Notes on a nanobody against a Vulcanisaeta GINS family protein

The starting design was a nanobody (VHH) of 113 residues, posed against a DNA replication complex GINS family protein from an unclassified Vulcanisaeta. GINS proteins are best known as part of the machinery that unwinds DNA for replication. Structures and outcomes alike were computed, not measured: each verdict on binding is a prediction drawn from a modelled interface, and whether any of these designs really binds is unknown. Residues are numbered sequentially along each chain, so nanobody positions may differ from the usual antibody schemes.

Target sequence: MLEVLIKRGVASLLDEDKIGSEEILKRVWLENRAPSELRELPRDFYVRARLSMVGGDQRSVRIYAQQLRELAQLRLRKILTLLAVNPGIADSRDFLDKLTIEEEELVKSIAPIIREFLNAVVGLQ

Starting design: DVQLVESGGGLVQPGGSLRLSCAASESISIFDTMAWYRQGPGEQRELVAVIVGRDTIRYADSVKGRFTISRDNAKNMVYLLMSNLRPEDTAVYYCNRLPYDPWGQGTQVTVSS

Folding the sequences together gives this model.
């Protein structure tokens, strides 16, 4: 478990790891072009976005955060829709490979709850 | 909103170990990105380690294999276990919840013979 992010986080802590506003807006645009399909993000995308906000002036950080929120909410809606249709997708490598670390933690946390809810309401598997 | 207080620094010989602690005033979410930074004399603050989620960790190349970041959500604590310390690790170490908030006082780590 400790090794997973270390392998992906071997990259330098230099400015090249930062994510510019244009990259966030591009990702928002890509998500909007295929409303029913989740695009892949690098697993450390939100970590690098948070790192990119450190030391910025208040106004720039607020605008950046608003853009990041839009991306995160677009992706959240898609993730929740997919889980609602089939909570078993939480075990799919193809699906998990599209998620950031935080999104994977979310999926692993809520998929069992959705499964239990559906089983309880339906009364079967 | 979260107040973070670092502790556990000190003077240590090369090859020694220290555990730094970061006490948070409020609950830390599993989605929060918690980080340790350090700042050496005349240097800019640099990222040392990052933790997000349950067991996800990122390390600077210079400390990989020697430092371990961990968290205890029940106690609202973040830790940095530093082993095999070198003089180059001498710095003030800061804990932070990214990307917000003023840096705290930090805790001084001095590695010297």
């Amino acid at each position: 478990m400790l090794e997973v992010l270390i392998k992906r986080g071997v990259a330098s802590l230099l400015d090249e790891d930062k994510i510019g506003s244009e990259e966030i807006l591009k990702r928002v645009w890509l998500e909007n072009r295929a409303p029913s399909e989740l695009r892949e993000l690098p697993r450390d995308f939100y970590v690098r976005a948070r790192l990119s906000m450190v030391g910025g002036d208040q106004r720039s950080v607020r605008i950046y955060a608003q853009q990041l929120r839009e991306l995160a909410q677009l992706r959240l809606r898609k993730i929740l829709t997919l889980l609602a249709v089939n909570p078993g997708i939480a075990d799919s490598r193809d699906f998990l490979d599209k998620l950031t670390i935080e999104e994977e933690e979310l999926v692993k946390s809520i998929a069992p709850i959705i499964r239990e809810f559906l089983n309880a309401v339906v009364g079967l598997q | 909103d979260v107040q973070l207080v670092e502790s556990g620094g000190g003077l240590v010989q090369p090859g020694g170990s220290l555990r730094l602690s970061c006490a948070a005033s409020e609950s830390i979410s599993i989605f929060d990105t918690m980080a340790w930074y350090r700042q050496g004399p005349g240097e800019q603050r640099e990222l040392v380690a990052v933790i997000v989620g349950r067991d996800t960790i990122r390390y600077a190349d210079s400390v990989k294999g020697r430092f371990t970041i961990s968290r205890d959500n029940a106690k609202n604590m973040v830790y940095l276990l530093m082993s095999n310390l070198r003089p180059e690790d001498t710095a003030v170490y800061y804990c932070n919840r990214l990307p917000y908030d003023p840096w705290g006082q930090g805790t001084q780590v001095t590695v010297s013979s």

The nanobody sat mainly on helical parts of the target, using all three CDR loops and one framework residue. In CDR1, F31 lay against the target's E105 and L106. In CDR2, V52 covered V47, I101 and E102, while T56 touched I101. Two CDR2 arginines supplied charge pairing: R54 with the target's E105, and R58 with its D17 and D44. R54 also made a backbone hydrogen bond to E105. From the framework, L47 rested on the target's L13 and L51. In CDR3, L98 met L51, and P99 sat on R50 and M53. The target surface was therefore mixed, with greasy patches bordered by acidic and basic residues. Each mutant below carried one swap and was compared with the best design so far, which at the outset was this one.

1. The first mutant took F to W at position 31, in CDR1. Predicted affinity decreased, so the starting design remained the best design so far. F31 had been lying against the target's E105 and L106. The model gave no trustworthy placement for W31, so its new contacts can't be read. Both side chains are aromatic, but tryptophan is larger, and the extra bulk may have been hard to fit here.

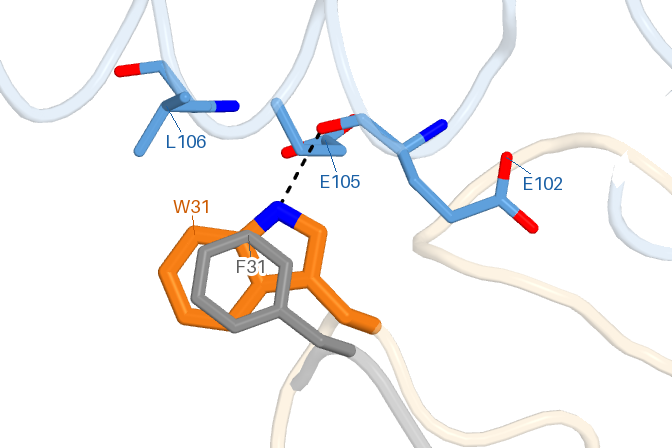
Close-up of F to W at position 31, with the old side chain in gray, the new one in orange and the target's E102, E105 and L106 in blue. Each close-up shows one of several predicted models, with close polar atoms joined by dashes; the text counts only contacts that most of the models share.

2. Next came T to Q at position 33, also in CDR1. This swap lowered predicted affinity, and the starting design was kept. T33 had only grazed the target's R50, so there was little contact to lose. Q33 could not be placed with confidence. Glutamine is longer than threonine, and a plausible reading is that this spot had no room for the added length.

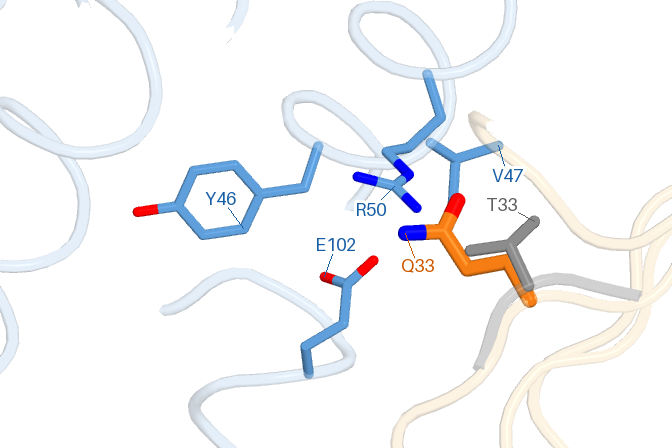
Close-up of T to Q at position 33, laid onto the earlier design's pose, with the target's Y46, V47, R50 and E102.

3. This mutant changed V to R at position 52, in CDR2. Predicted affinity decreased sharply, and the best design so far did not change. V52 had covered the target's V47 and I101, both greasy, along with the acidic E102. An arginine might have been expected to pair with E102, but the model offered no reliable pose to show it. The likely problem is a long, charged side chain replacing a compact greasy one beside V47 and I101.

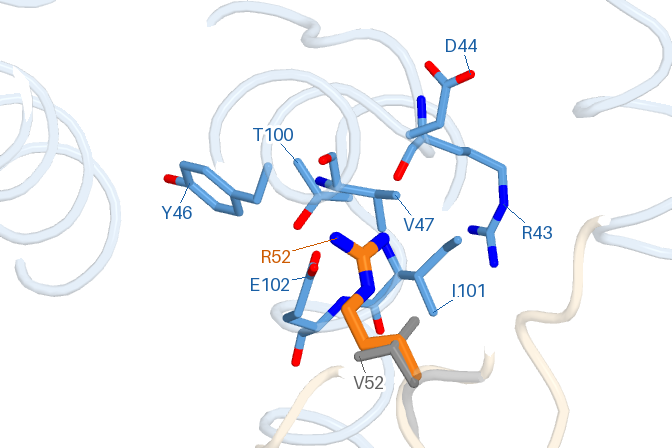
Close-up of V to R at position 52, laid onto the earlier design's pose, with the target's V47, I101 and E102 among the residues drawn.

4. At position 55, in CDR2, D was replaced by I. Predicted affinity stayed about level, so the swap was not carried forward. D55 had made no lasting contact with the target, whereas I55 lay against I101 and E105. A greasy side chain meeting I101 makes chemical sense, yet the whole pose shifted as well, and the contacts do not show why the new touch brought no net benefit.

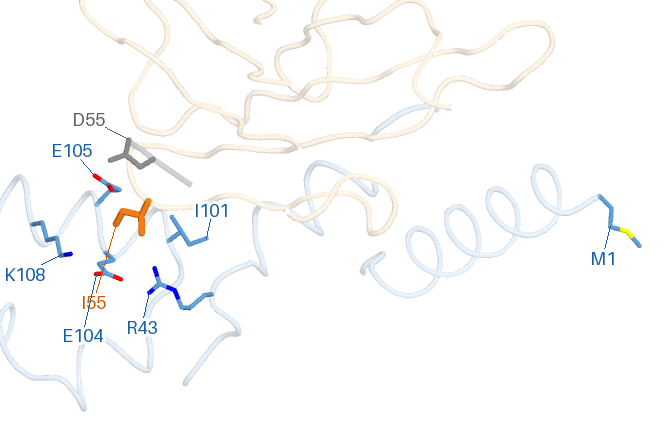
Close-up of D to I at position 55, with the target's I101, E105 and K108 among the residues drawn.

5. Here R became Y at position 54, in CDR2. There was no real change in predicted affinity, and the starting design stayed in place. On paper the loss looked serious: R54 had paired its positive charge with the target's E105, rested against it and made a backbone hydrogen bond to it, while Y54 held no steady contact at all. The pose moved, which may have made up for the loss, though the listed contacts don't show how.

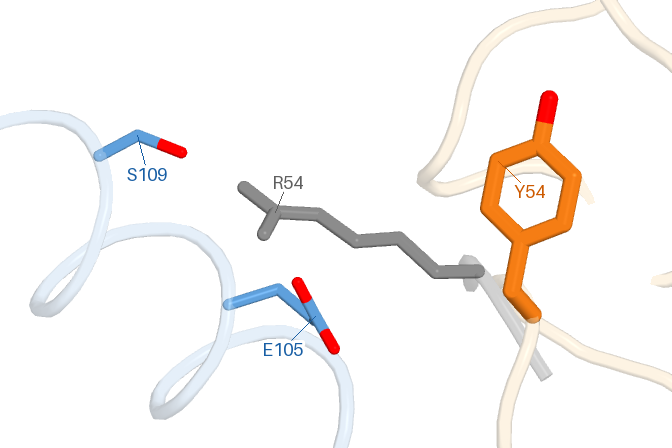
Close-up of R to Y at position 54, with the target's E105 and S109.

6. The next mutant put T in place of G at position 53, in CDR2. Predicted affinity was again about the same, and the best design so far was unchanged. G53 had merely brushed the target's E105; T53 lay against I101, E102 and E105. The binding pose shifted, and other contacts were traded. Y37 gained A11, L47 exchanged L13 for I6, V52 lost E102, and R58 gained L2 but lost its charge pairing with D44. Gains and losses probably roughly cancelled.

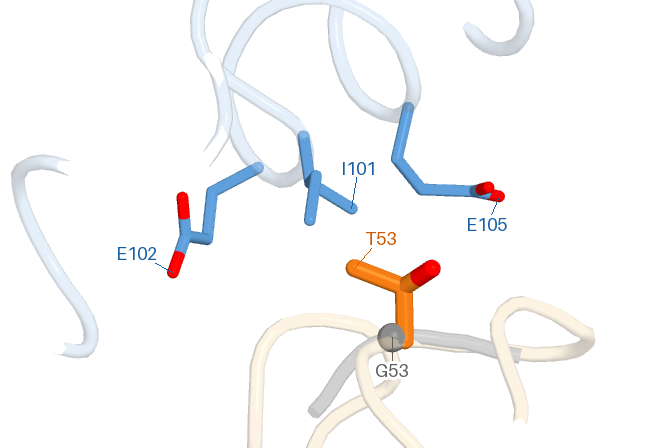
Close-up of G to T at position 53, with the target's I101, E102 and E105.

7. Position 54 was revisited, this time with R to L. Predicted affinity held steady, and the swap was left behind. As with tyrosine, the new side chain kept no steady contact, so the charge pairing and backbone hydrogen bond with the target's E105 were both gone. The pose shifted, and the framework's L47 came away from the target's L13. Two uncharged replacements had now given the same result, suggesting that the arginine's contacts with E105 contributed less than their number implied.

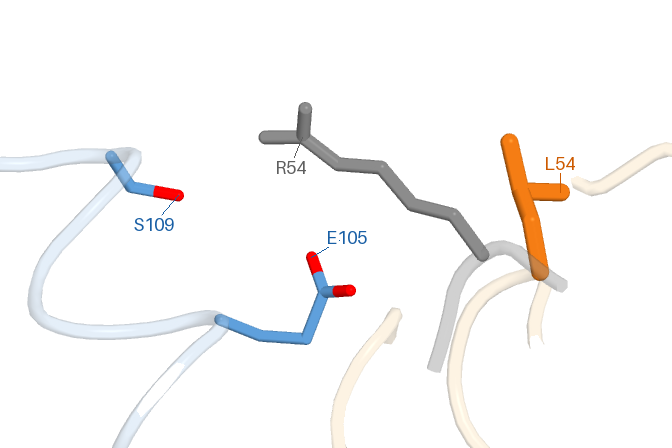
Close-up of R to L at position 54, with the target's E105 and S109.

8. This mutant carried V to N at position 52. It decreased predicted affinity, though less severely than arginine had at the same position, and the starting design was retained. Asparagine is closer to valine in size and has no charge, but it is polar, and it would have faced the target's greasy V47 and I101. No dependable pose came out of the model. The result fits the idea that this position favours a greasy side chain, not merely an uncharged one.

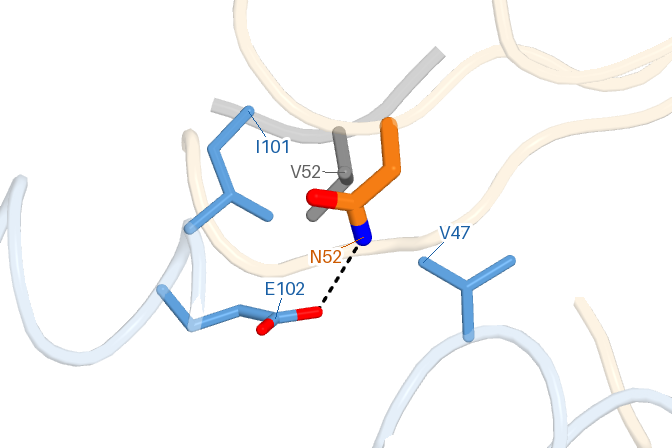
Close-up of V to N at position 52, with the target's V47, I101 and E102.

9. In CDR3, Y was exchanged for F at position 100. Predicted affinity barely moved, if at all, and the best design so far stayed as it was. Y100 had made no steady contact with the target. F100, which differs only in lacking the hydroxyl, lay against M53 and V61 in a shifted pose. Greasy contacts of this kind are reasonable for phenylalanine, but the contacts don't explain why they added nothing overall.

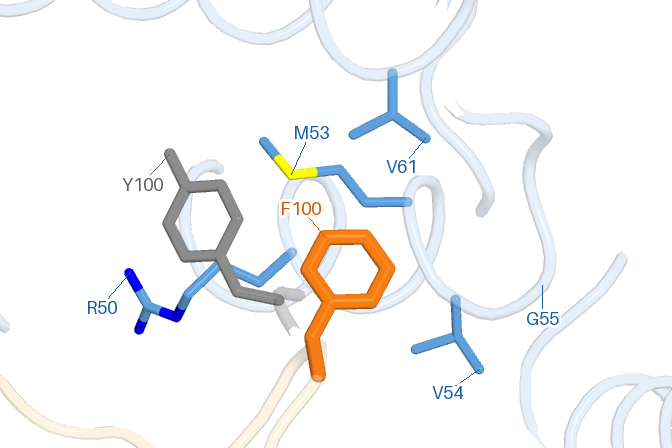
Close-up of Y to F at position 100, with the target's M53 and V61 among the residues drawn.

10. Position 52 was tested once more, with V to K. Predicted affinity fell steeply, and the swap was dropped. Lysine, like arginine, would have brought a positive charge close to the target's acidic E102, but also next to V47 and I101. Its pose could not be trusted either. Across the three replacements, the uncharged asparagine did least harm and the two long, charged side chains did most, which points to the greasy neighbours outweighing E102.

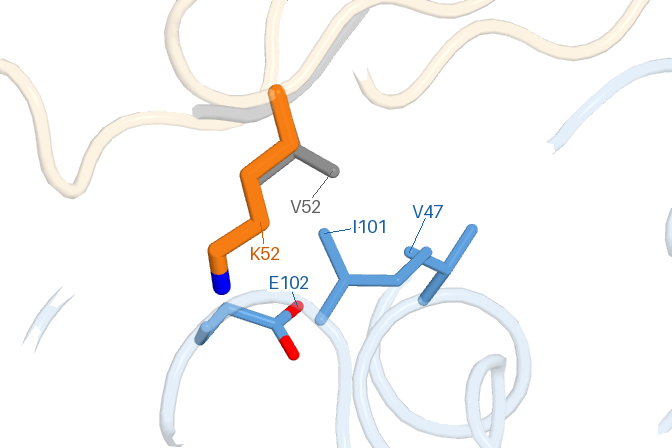
Close-up of V to K at position 52, laid onto the earlier design's pose, with the target's V47, I101 and E102.

11. The following mutant had L to F at position 98, in CDR3. Predicted affinity decreased, leaving the starting design in front. L98 had rested on the target's L51. Phenylalanine is also greasy, so a loss of greasy character cannot be the reason; its larger, rigid ring may simply have suited the site less well. F98 had no confident placement, so this remains a guess.

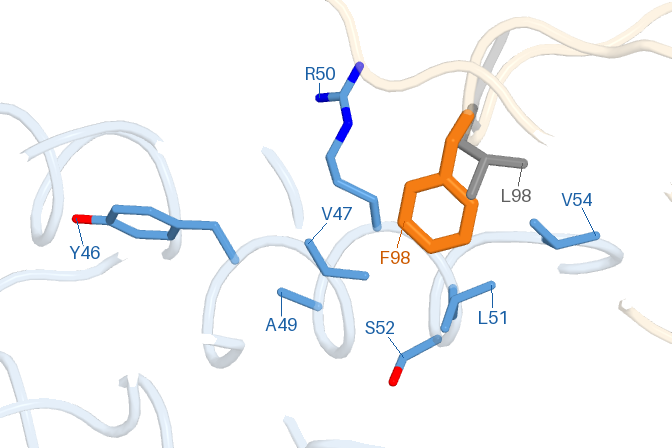
Close-up of L to F at position 98, laid onto the earlier design's pose, with the target's R50, L51 and V54 among the residues drawn.

12. Back in CDR1, F gave way to K at position 31. This caused a large decrease in predicted affinity, and the best design so far stood. The phenylalanine had touched both the target's E105 and its L106. Lysine's positive charge could in principle have suited E105, but the swap gave up the greasy aromatic ring that met L106, which probably mattered more. The model did not settle on a pose for K31.

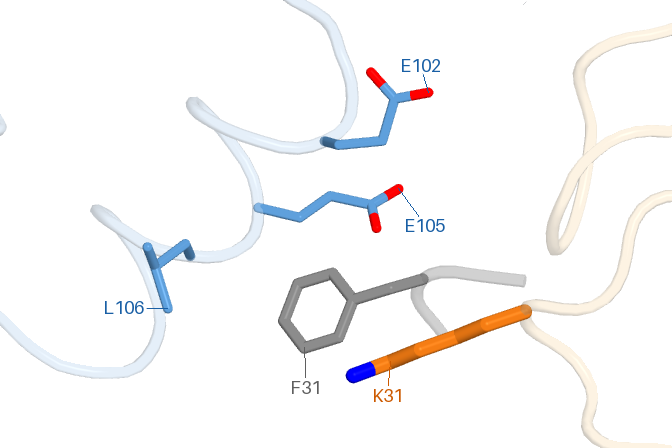
Close-up of F to K at position 31, with the target's E102, E105 and L106.

13. The same position was then changed from F to G. Predicted affinity again dropped sharply, and the starting design was still the one to build on. Glycine has no side chain beyond a hydrogen, so nothing was left to cover E105 and L106 as F31 had done. No trustworthy pose was found. With tryptophan, lysine and glycine all predicted to be weaker, the phenylalanine looked well matched in both size and character.

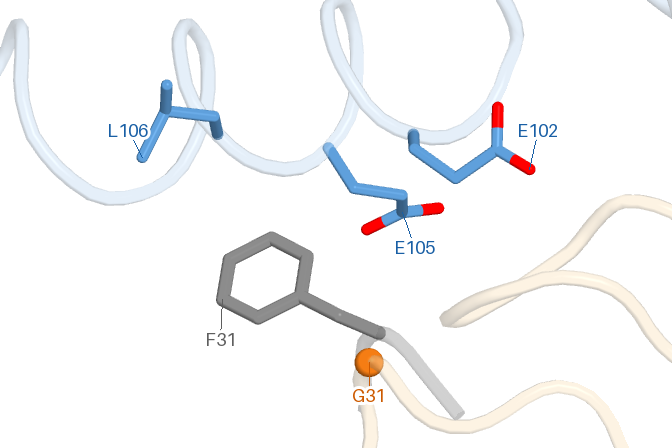
Close-up of F to G at position 31, laid onto the earlier design's pose, with the target's E102, E105 and L106.

14. This mutant turned T to Y at position 56, in CDR2. Predicted affinity increased greatly, and the mutant became the best design so far. T56 had touched only the target's I101. Y56 kept that contact, added V47 and D44, and formed a hydrogen bond to D44. Tyrosine probably suited this mixed patch because it combines a broad aromatic ring with a polar hydroxyl. The pose also shifted, so some of the gain may have arisen elsewhere.

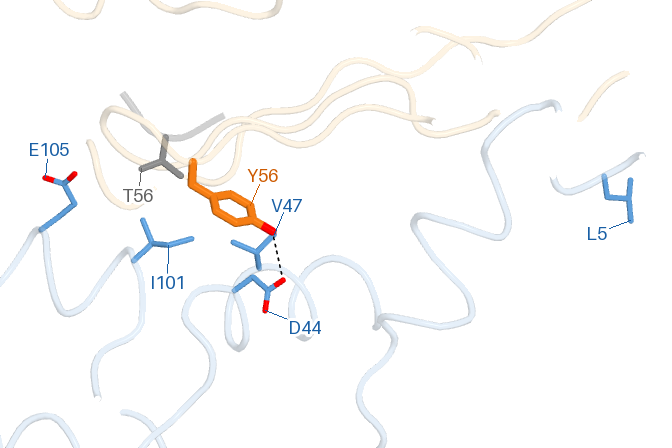
Close-up of T to Y at position 56, with the target's D44, V47 and I101 among the residues drawn.

15. Working now from the Y56 design, I was changed to L at position 30, in CDR1. Predicted affinity was essentially unaffected, so I30 was kept. The isoleucine had lightly touched the target's E105 and S109, and the leucine lightly touched E105 alone. The two side chains are equally greasy and alike in size, so a flat result at the edge of the contact is unsurprising.

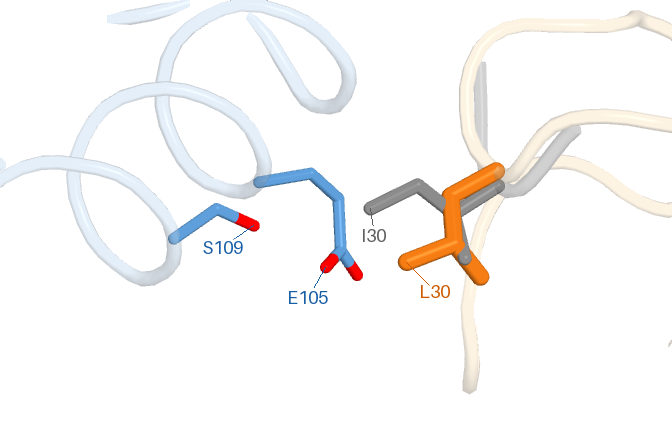
Close-up of I to L at position 30, with the target's E105 and S109.

16. T was replaced by A at position 33, again on the Y56 design. Predicted affinity increased, and this mutant became the best design so far. T33 had grazed the target's V47, R50 and E102; A33 grazed only R50. The direct contact therefore shrank, but the pose shifted and the neighbouring F31 gained a backbone hydrogen bond to R50. The smaller side chain may have allowed a closer arrangement, in keeping with the poor result for the longer glutamine.

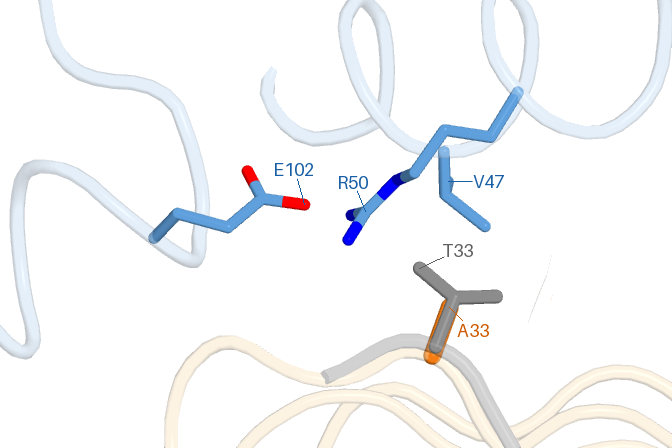
Close-up of T to A at position 33, with the target's V47, R50 and E102.

The overall best was this last mutant, with Y at position 56 and A at position 33. Its predicted affinity was far above that of the starting design, and confidence in its modelled interface was moderate.

Final design: DVQLVESGGGLVQPGGSLRLSCAASESISIFDAMAWYRQGPGEQRELVAVIVGRDYIRYADSVKGRFTISRDNAKNMVYLLMSNLRPEDTAVYYCNRLPYDPWGQGTQVTVSS

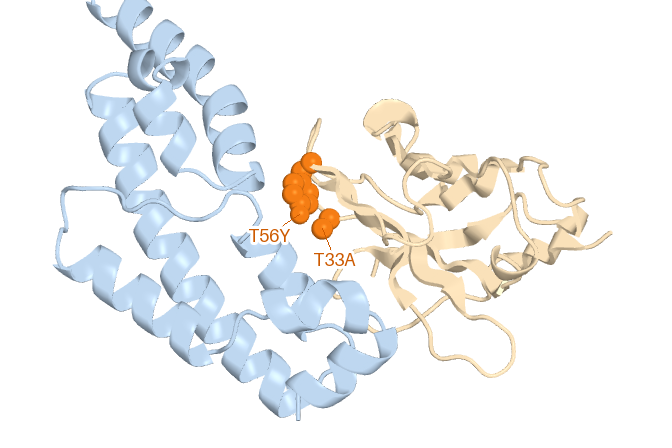
The whole final complex, with the target in pale blue, the nanobody in pale orange and the swapped side chains at positions 33 and 56 as orange spheres.

What this target wants from a binder, as far as the predictions go, is a compact, greasy core with well-placed polar contacts around it. Position 52 favoured valine against the target's V47 and I101; polar asparagine was predicted to be worse, and charged arginine and lysine far worse, despite E102 nearby. Position 31 favoured phenylalanine, which in the final model reached E102, E105 and L106; a bulkier ring, a charge or no side chain at all each lowered predicted affinity. At position 98, leucine on L51 was preferred to phenylalanine.

Position 56 favoured tyrosine, which could meet V47 and I101 and also hydrogen-bond to D44. Position 33 appeared to want something small: alanine helped and glutamine hurt, though alanine was tried only alongside Y56. Positions 30, 53, 54, 55 and 100 tolerated the swaps tried. R54 still paired with E105 in the final model, but it also sat near the like-charged K108, and replacing it in the starting design had cost little.

L47, R58 and P99 also touched the target in the final model but were never swapped, so their importance is untested. The predictions favor keeping the greasy contacts at 31, 52 and 98, avoiding charge at 31 and 52, and avoiding extra bulk at 31, 33 and 98. They also caution against counting contacts: several swaps gained new ones with no predicted benefit.